# Design review: a minibinder for an A-adding tRNA nucleotidyltransferase

The surface this binder covers is a patch of helices and loops on the A-adding tRNA nucleotidyltransferase from the Terrabacteria group. Aromatic and aliphatic side chains make up one part of it, while charged residues, polar side chains and exposed backbone make up another. The binder has 66 residues and meets the patch with two helices.

Target sequence, possibly a single domain of the enzyme: MSQTPIVEQVMTRDPMIVAPNDPVRVAVERMRERGCRRLPVVESGKLVGVISDRDLRRATNSPLVLHERWHDEFLLEHIPVRACMSPNPVTVTPHTPIVDAAKLMRDRKFGGLPVVDDDILVGIVTETDLLNFLIHVLEGGS

Starting binder: SELERARREEYRRFLRLFRLRKELERAGATDAASQRELRRKRREFIKAFDRYVEKLKESKQAEAAQ

A model of the two together, with the target as the first chain:
């Protein structure tokens, strides 16, 4: 047995991202477009945070008694991503073994991890990426 | 937590002012006193929104420090 597969071999190289000064509406739309629940927050190519669907729901305070659409639209347009994001996100590198990324996702309950090389976002590795790799191996691929 | 409670309290304050501002705008009053009151409520609303955004940041930073 030579080597354990690494993140670079399975990661998504074109992750959907948002900027810290984007309104949170952009994050909501991009999560829906890509079907994901977390987005890297990038400024000048560098990863500065991660924003999740939980962060967005909390910021708009999905209150049970508030059904008026105009205040929801105000919040979506005026709260910046940086106000809701997790700064200093947990990351991996392109050379991280996928087993370590998988353990980190499991232990932190993250569906995906940003992949950075010298603070530059180079991809995202997701549970789906890991499952696709597993399926490939089990079907006899290499 | 005390930060989460504070965040929710600021949200409720912002929402109250958001609603009051909308009601004054719907009333459509044109006299000087009504316009002065609307301007005052707009300023209060902006301050309340800024406080809410700041509490969001504080609450998230406290979570991240754990």
């Amino acid at each position: 047995m030579s080597q354990t597969p690494i993140v670079e071999q399975v990661m998504t190289r074109d992750p959907m991202i948002v900027a810290p000064n984007d309104p949170v509406r952009v994050a909501v739309e991009r999560m829906r477009e890509r079907g994901c629940r977390r987005l890297p927050v990038v400024e000048s190519g560098k990863l500065v945070g991660v924003i999740s669907d939980r962060d967005l729901r909390r910021a708009t305070n999905s209150p049970l008694v508030l059904h008026e659409r105009w205040h929801d639209e105000f919040l979506l347009e005026h709260i910046p991503v940086r106000a809701c994001m997790s700064p200093n996100p947990v990351t991996v590198t392109p050379h991280t073994p996928i087993v370590d990324a998988a353990k980190l996702m499991r232990d932190r309950k993250f569906g995906g991890l940003p992949v950075v090389d010298d603070d530059i976002l180079v991809g995202i590795v997701t549970e789906t990426d890991l499952l696709n790799f597993l399926i490939h191996v089990l079907e006899g691929g290499s | 937590s005390e930060l989460e409670r504070a965040r929710r309290e600021e949200y409720r304050r912002f929402l109250r002012l958001f609603r009051l501002r909308k009601e004054l705008e719907r009333a459509g009053a044109t006299d000087a006193a009504s316009q002065r009151e609307l301007r005052r409520k707009r300023r209060e609303f902006i301050k309340a929104f800024d406080r809410y955004v700041e509490k969001l940041k504080e609450s998230k930073q406290a979570e991240a420090a754990q």

The structures and the direction of every change in binding come from computation, with no measurement to confirm them. Each mutant is made from the best design so far and compared with it.

## Ile46 to Leu

Ile46, on the binder's second helix, has no lasting contact with the target. The edit is expected to help. Leu46 makes no steady contact either, but binder Tyr52 gains a hydrogen bond to target Asn61. The benefit may be indirect, perhaps because leucine suits a helix better than beta-branched isoleucine. Leu46 is carried forward.

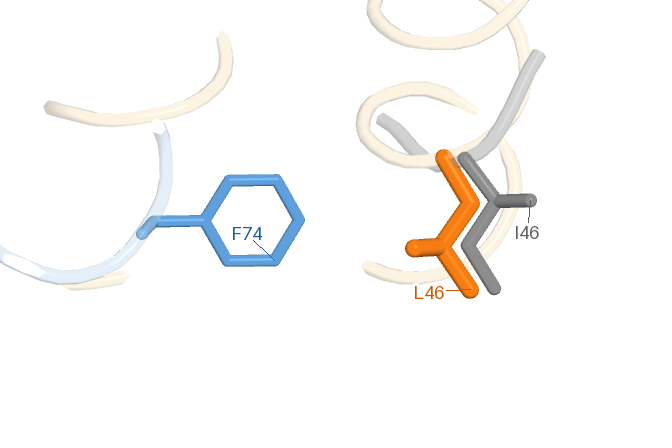
Ile46 to Leu near target Phe74, with the old side chain gray, the new one orange and target residues blue. The close-ups each come from a single predicted structure, whose polar contacts are dashed; the discussion ignores those that don't recur across predictions.

## Tyr52 to Leu

From the second helix, Tyr52 hydrogen-bonds to target Asn61 and the backbone of target Ala59. This mutant is predicted to bind far worse and is set aside. It cannot be placed reliably on the target. Leucine has no hydroxyl, so the loss of those hydrogen bonds is a likely cause.

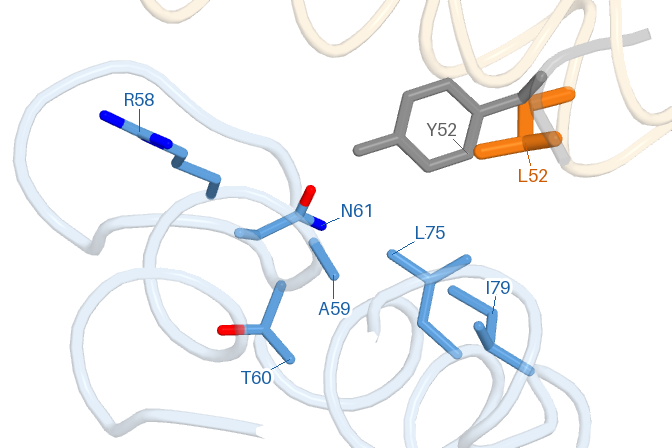
Tyr52 to Leu, with target Arg58, Ala59, Thr60 and Asn61.

## Phe49 to Tyr

Phe49, on the second helix, nestles among target Phe74, Leu75, His78 and Ile79. The predicted effect is strongly negative, and Phe49 stays. No dependable bound structure emerges. Tyrosine adds only a hydroxyl, which suggests that this largely nonpolar spot lacks either room or a partner for it.

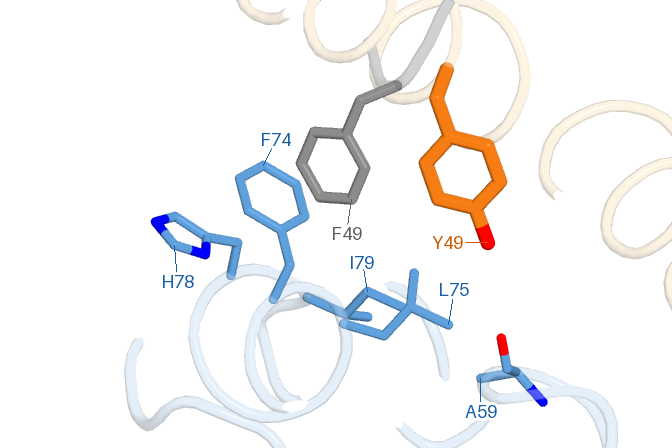
Phe49 to Tyr, overlaid on the earlier pose, among target Phe74, Leu75, His78 and Ile79.

## Tyr11 to Phe, Phe45 to Met and Phe49 to Val

Tyr11, on the first helix, rests against target Asn61. On the second, Phe45 touches target Phe74, and Phe49 meets target Phe74, Leu75, His78 and Ile79. Together the edits are expected to hurt, and none is kept.

Phe11 touches target Thr60, Asn61 and Leu75, and Met45 still meets target Phe74, but Val49 reaches only target Phe74 and His78. Binder Leu46 now touches that same pair. Binder Tyr52 meets target Ile79 but loses its bond to target Asn61, and binder Ala64 leaves target Pro87. Valine may underfill the site, though its share of the loss cannot be separated.

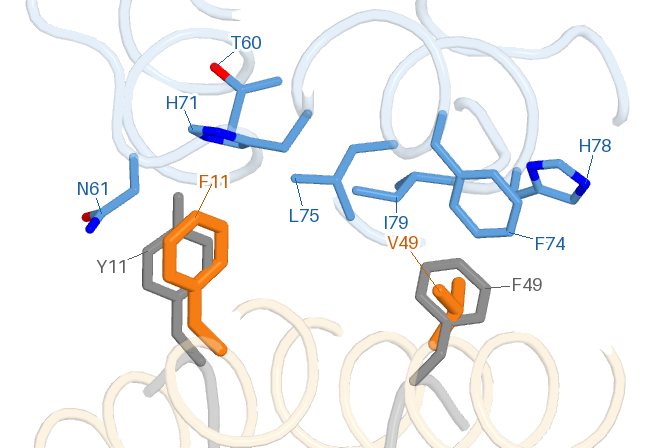
Tyr11 to Phe and Phe49 to Val, with target Thr60, Asn61, Phe74, Leu75 and His78.

## Arg7 to Gln, Tyr11 to Ile and Lys60 to Asp

On the first helix, Arg7 hydrogen-bonds to target Asn61 and the backbone of target Arg58, while Tyr11 touches that asparagine. Lys60, late in the second helix, forms a salt bridge with target Asp55 and lies along target Cys84, Met85 and Ser86, hydrogen-bonding to the last. The combination is predicted to diminish binding sharply and is dropped. Its placement is uncertain. Asp60 could repel target Asp55, but any of the edits may contribute.

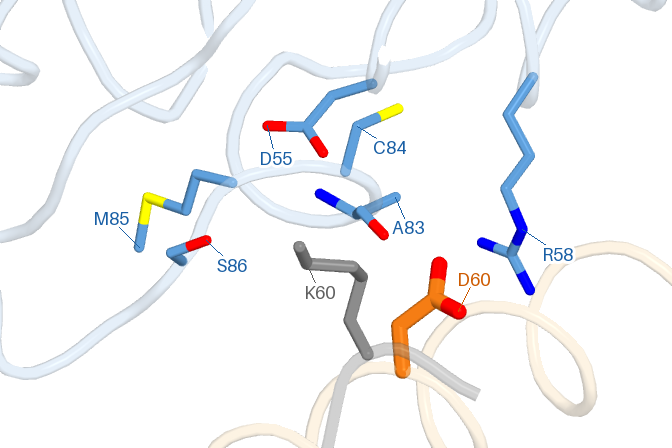
Lys60 to Asp, overlaid on the earlier pose, near target Asp55, Cys84, Met85 and Ser86.

## Arg7 to Phe

Arg7 lies against target Arg58 despite their like charges, bonding to its backbone and to target Asn61. Phenylalanine here is expected to hurt a great deal, so Arg7 remains. The model finds no trustworthy binding position. The edit removes the charge but also the hydrogen-bond donors, which probably matter more.

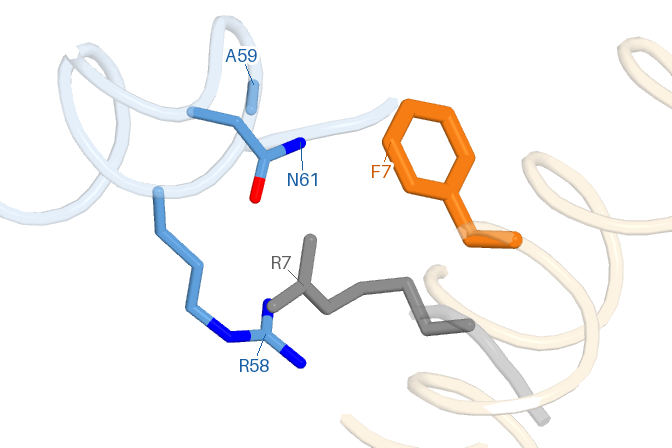
Arg7 to Phe, overlaid on the earlier pose, beside target Arg58, Ala59 and Asn61.

## Arg7 to Trp, Phe18 to Leu and Lys60 to Leu

Arg7 bonds to target Arg58 and Asn61, Phe18 on the first helix touches target Phe74, and Lys60 pairs with target Asp55. Much worse binding is predicted, and the edits are discarded. There is no reliable complex to inspect. Replacing both charged hydrogen-bond donors with hydrophobic residues is a plausible cause, and the role of Leu18 is unknown.

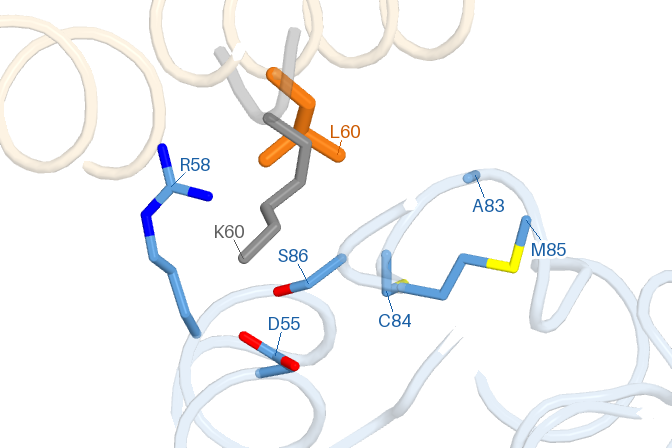
Lys60 to Leu, overlaid on the earlier pose, with target Asp55, Arg58, Cys84 and Ser86.

## Tyr11 to Gln

Tyr11 leans on target Asn61 from the first helix. The edit has a large negative predicted effect and is not kept. Where the mutant sits is unclear. Glutamine could in principle hydrogen-bond to asparagine, so the result suggests that the broad ring surface is worth more here than a polar tip.

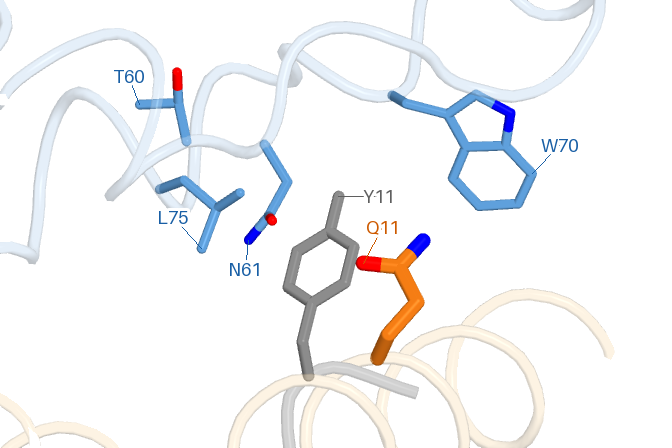
Tyr11 to Gln, overlaid on the earlier pose, near target Thr60, Asn61, Trp70 and Leu75.

## Phe49 to Ile

The Phe49 ring spans target Phe74, Leu75, His78 and Ile79. Isoleucine is predicted to diminish binding, so phenylalanine is retained. The new contacts cannot be read with confidence. Hydrophobicity alone seems insufficient, as a short, branched side chain probably cannot cover what the flat ring does.

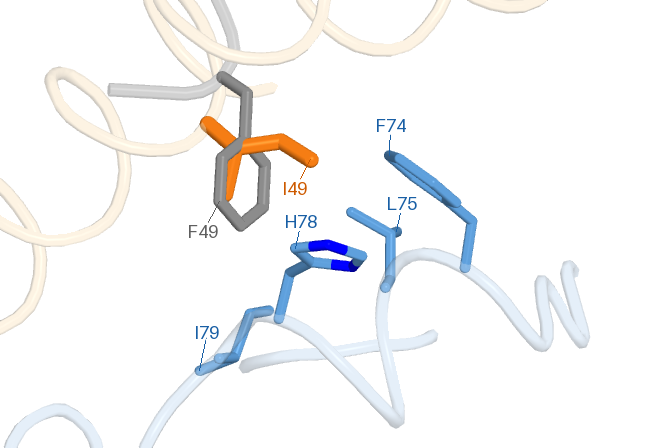
Phe49 to Ile among target Phe74, Leu75, His78 and Ile79.

## Phe45 to Pro

Phe45 sits within the second helix, against target Phe74. This edit is expected to hurt severely and is left behind. No convincing bound arrangement is found. Proline removes the aromatic ring and a backbone hydrogen-bond donor, so it may both cost the contact and bend the helix.

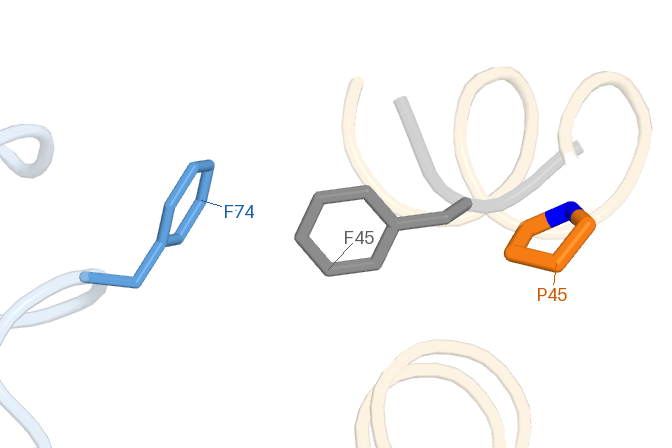
Phe45 to Pro, overlaid on the earlier pose, beside target Phe74.

## Lys60 to Leu

Lys60 links target Asp55 with the target loop from Cys84 to Ser86. With leucine, the design is predicted to bind far worse, and Lys60 stays. The mutant has no well-defined position on the target. Leucine can imitate lysine's hydrocarbon stem but not its charged tip, which points to the salt bridge and hydrogen bond as the likely losses.

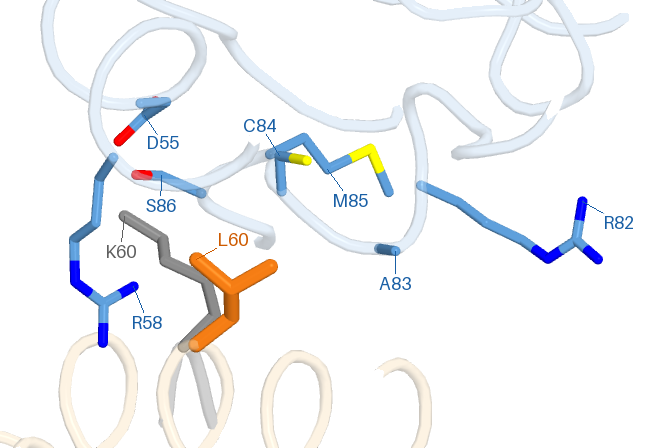
Lys60 to Leu, overlaid on the earlier pose, near target Asp55, Arg58 and Arg82 through Ser86.

## Arg7 to Ser, Leu46 to Ile and Phe49 to Leu

Arg7 bonds to target Arg58 and Asn61, Leu46 has no regular partner, and Phe49 sits between target Phe74, Leu75, His78 and Ile79. The predicted effect is heavily negative, so the best design so far stands. The bound structure is unresolved. Earlier single edits favor the old residue at each position, so several losses may be adding up.

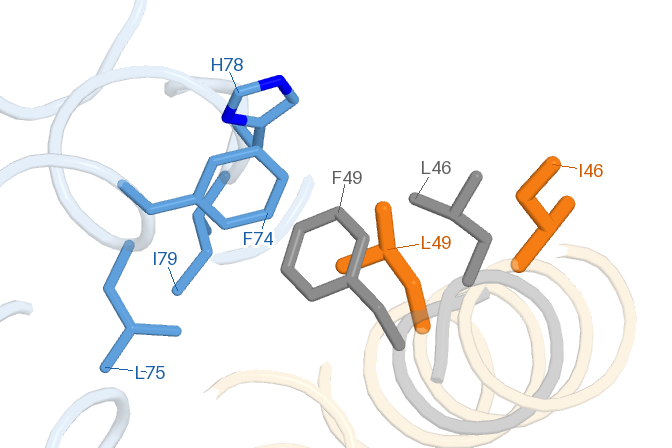
Phe49 to Leu and Leu46 to Ile, with target Phe74, Leu75, His78 and Ile79.

## Leu17 to Tyr, Phe18 to Met and Leu46 to Gln

Leu17, on the first helix, and Leu46 make no sustained target contact, while Phe18 touches target Phe74. These edits are predicted to boost binding greatly, and all are carried forward.

The binder shifts on the target. Met18 lies against target Trp70, while Tyr17 and Gln46 find no steady partner. Binder Glu10 and Tyr11 now touch target His71, with Glu10 also hydrogen-bonding to it, and Tyr11 leaves target Asn61. Target Arg58 loses its salt bridge to binder Glu4 but is no longer close to the charge of binder Arg7. A better fit around target Trp70 and His71 may explain the gain, though no single edit can be credited.

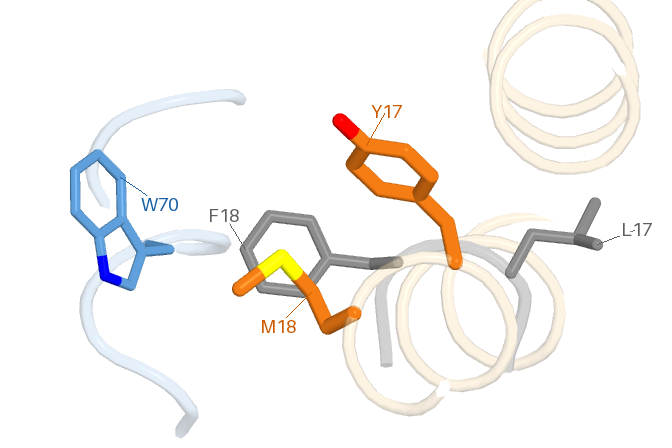
Phe18 to Met and Leu17 to Tyr near target Trp70, with the old binder overlaid on the new pose.

## Glu10 to Arg

Glu10, on the first helix, touches and hydrogen-bonds to target His71. The mutant is predicted to bind worse and is dropped. Arg10 bonds to target His71 and Asn61 and touches target Leu75, but binder Arg7 loses its own bond to that asparagine. The neighboring arginines may compete for a partner or repel each other.

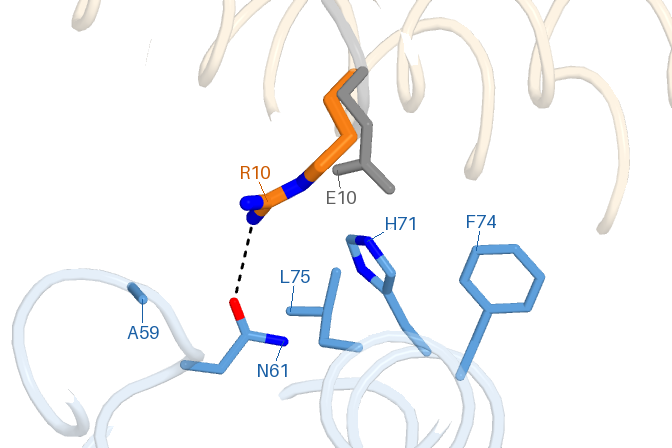
Glu10 to Arg, with target Asn61, His71 and Leu75.

## Glu10 to Ser

Glu10 reaches from the first helix to bond with target His71. Serine is expected to hurt badly, so Glu10 is kept. Ser10 has no persistent target contact, and binder Phe14 loses touch with target Glu68. Since arginine keeps the histidine bond and costs less, reach appears to matter here.

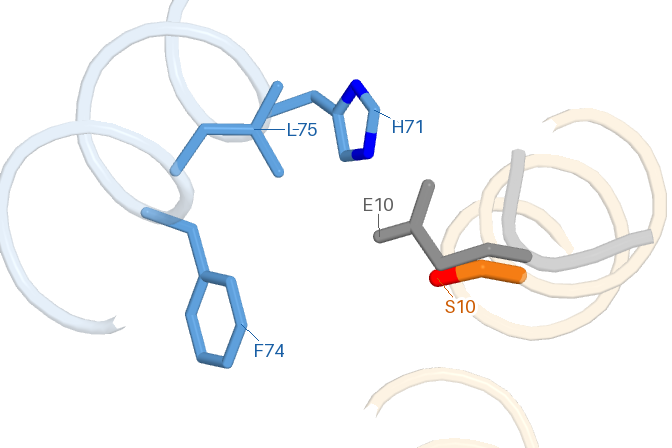
Glu10 to Ser near target His71, Phe74 and Leu75.

## Phe14 to His, Gln46 to Leu and Lys57 to Ala

Phe14, on the first helix, touches target Glu68, Trp70 and His71. On the second, Gln46 has no steady partner and Lys57 rests on target Ala83. The predicted effect is positive, and the edits are kept.

His14 sits against target Trp70, His71 and Phe74, and binder Tyr11 gains contact with that tryptophan. Ala57 still touches target Ala83 and adds a backbone-to-backbone hydrogen bond with it, while Leu46 makes no lasting contact. The small alanine may allow a closer approach and histidine may suit the aromatic cluster, but neither is tested alone.

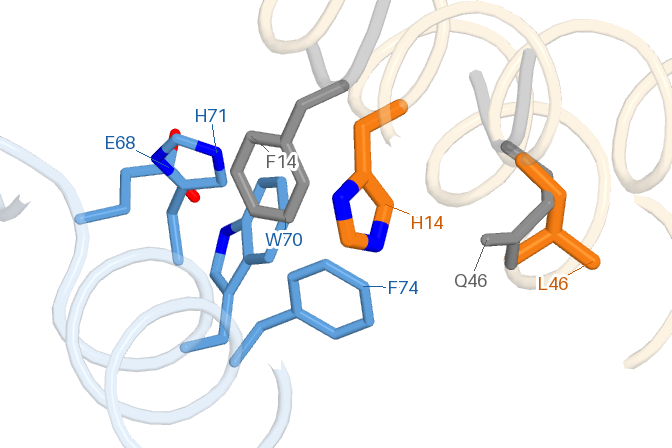
Phe14 to His and Gln46 to Leu, with target Glu68, Trp70, His71 and Phe74.

## The resulting design

The best design overall differs from the start by Phe14 to His, Leu17 to Tyr, Phe18 to Met, Ile46 to Leu and Lys57 to Ala. It is predicted to bind far better than the start, and its interface is modelled with confidence.

Final binder: SELERARREEYRRHLRYMRLRKELERAGATDAASQRELRRKRREFLKAFDRYVEKLAESKQAEAAQ

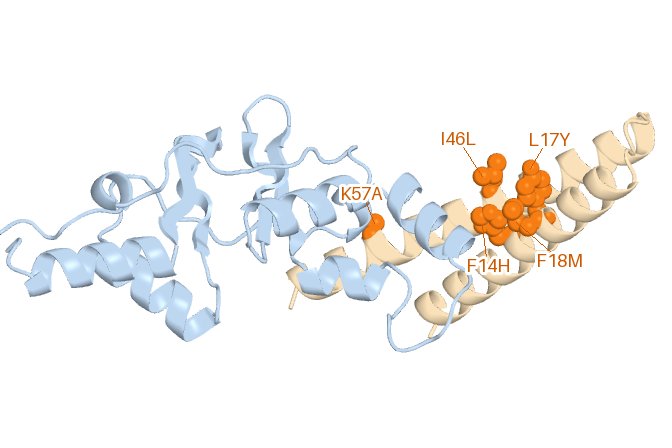
The whole final complex, with the target pale blue, the binder pale orange and side chains that differ from the start as orange spheres.

## What this target wants from a binder

The predictions favor a hydrophobic center flanked by polar anchors. Binder Phe45 and Phe49 meet target Phe74, and position 49 prefers a plain aromatic ring that also reaches target His78 and Ile79. The anchors are long side chains with polar tips: binder Arg7 for target Asn61 and nearby backbone, Glu10 for target His71, Tyr52 for the backbone of target Ala59, and Lys60 for target Asp55 and Ser86.

Around target Trp70 and His71, the favored design uses binder Tyr11, His14 and Met18, with a small Ala57 against target Ala83. Support for His14, Tyr17, Met18 and Ala57 comes only from combined edits. Binder position 46 matters without steady contact: leucine is preferred to isoleucine, and glutamine is tolerated in combination.

The predictions argue against shortening the anchors, making them hydrophobic or reversing their charges. They also disfavor glutamine at binder position 11, a hydroxyl or an aliphatic side chain at 49, and proline at 45.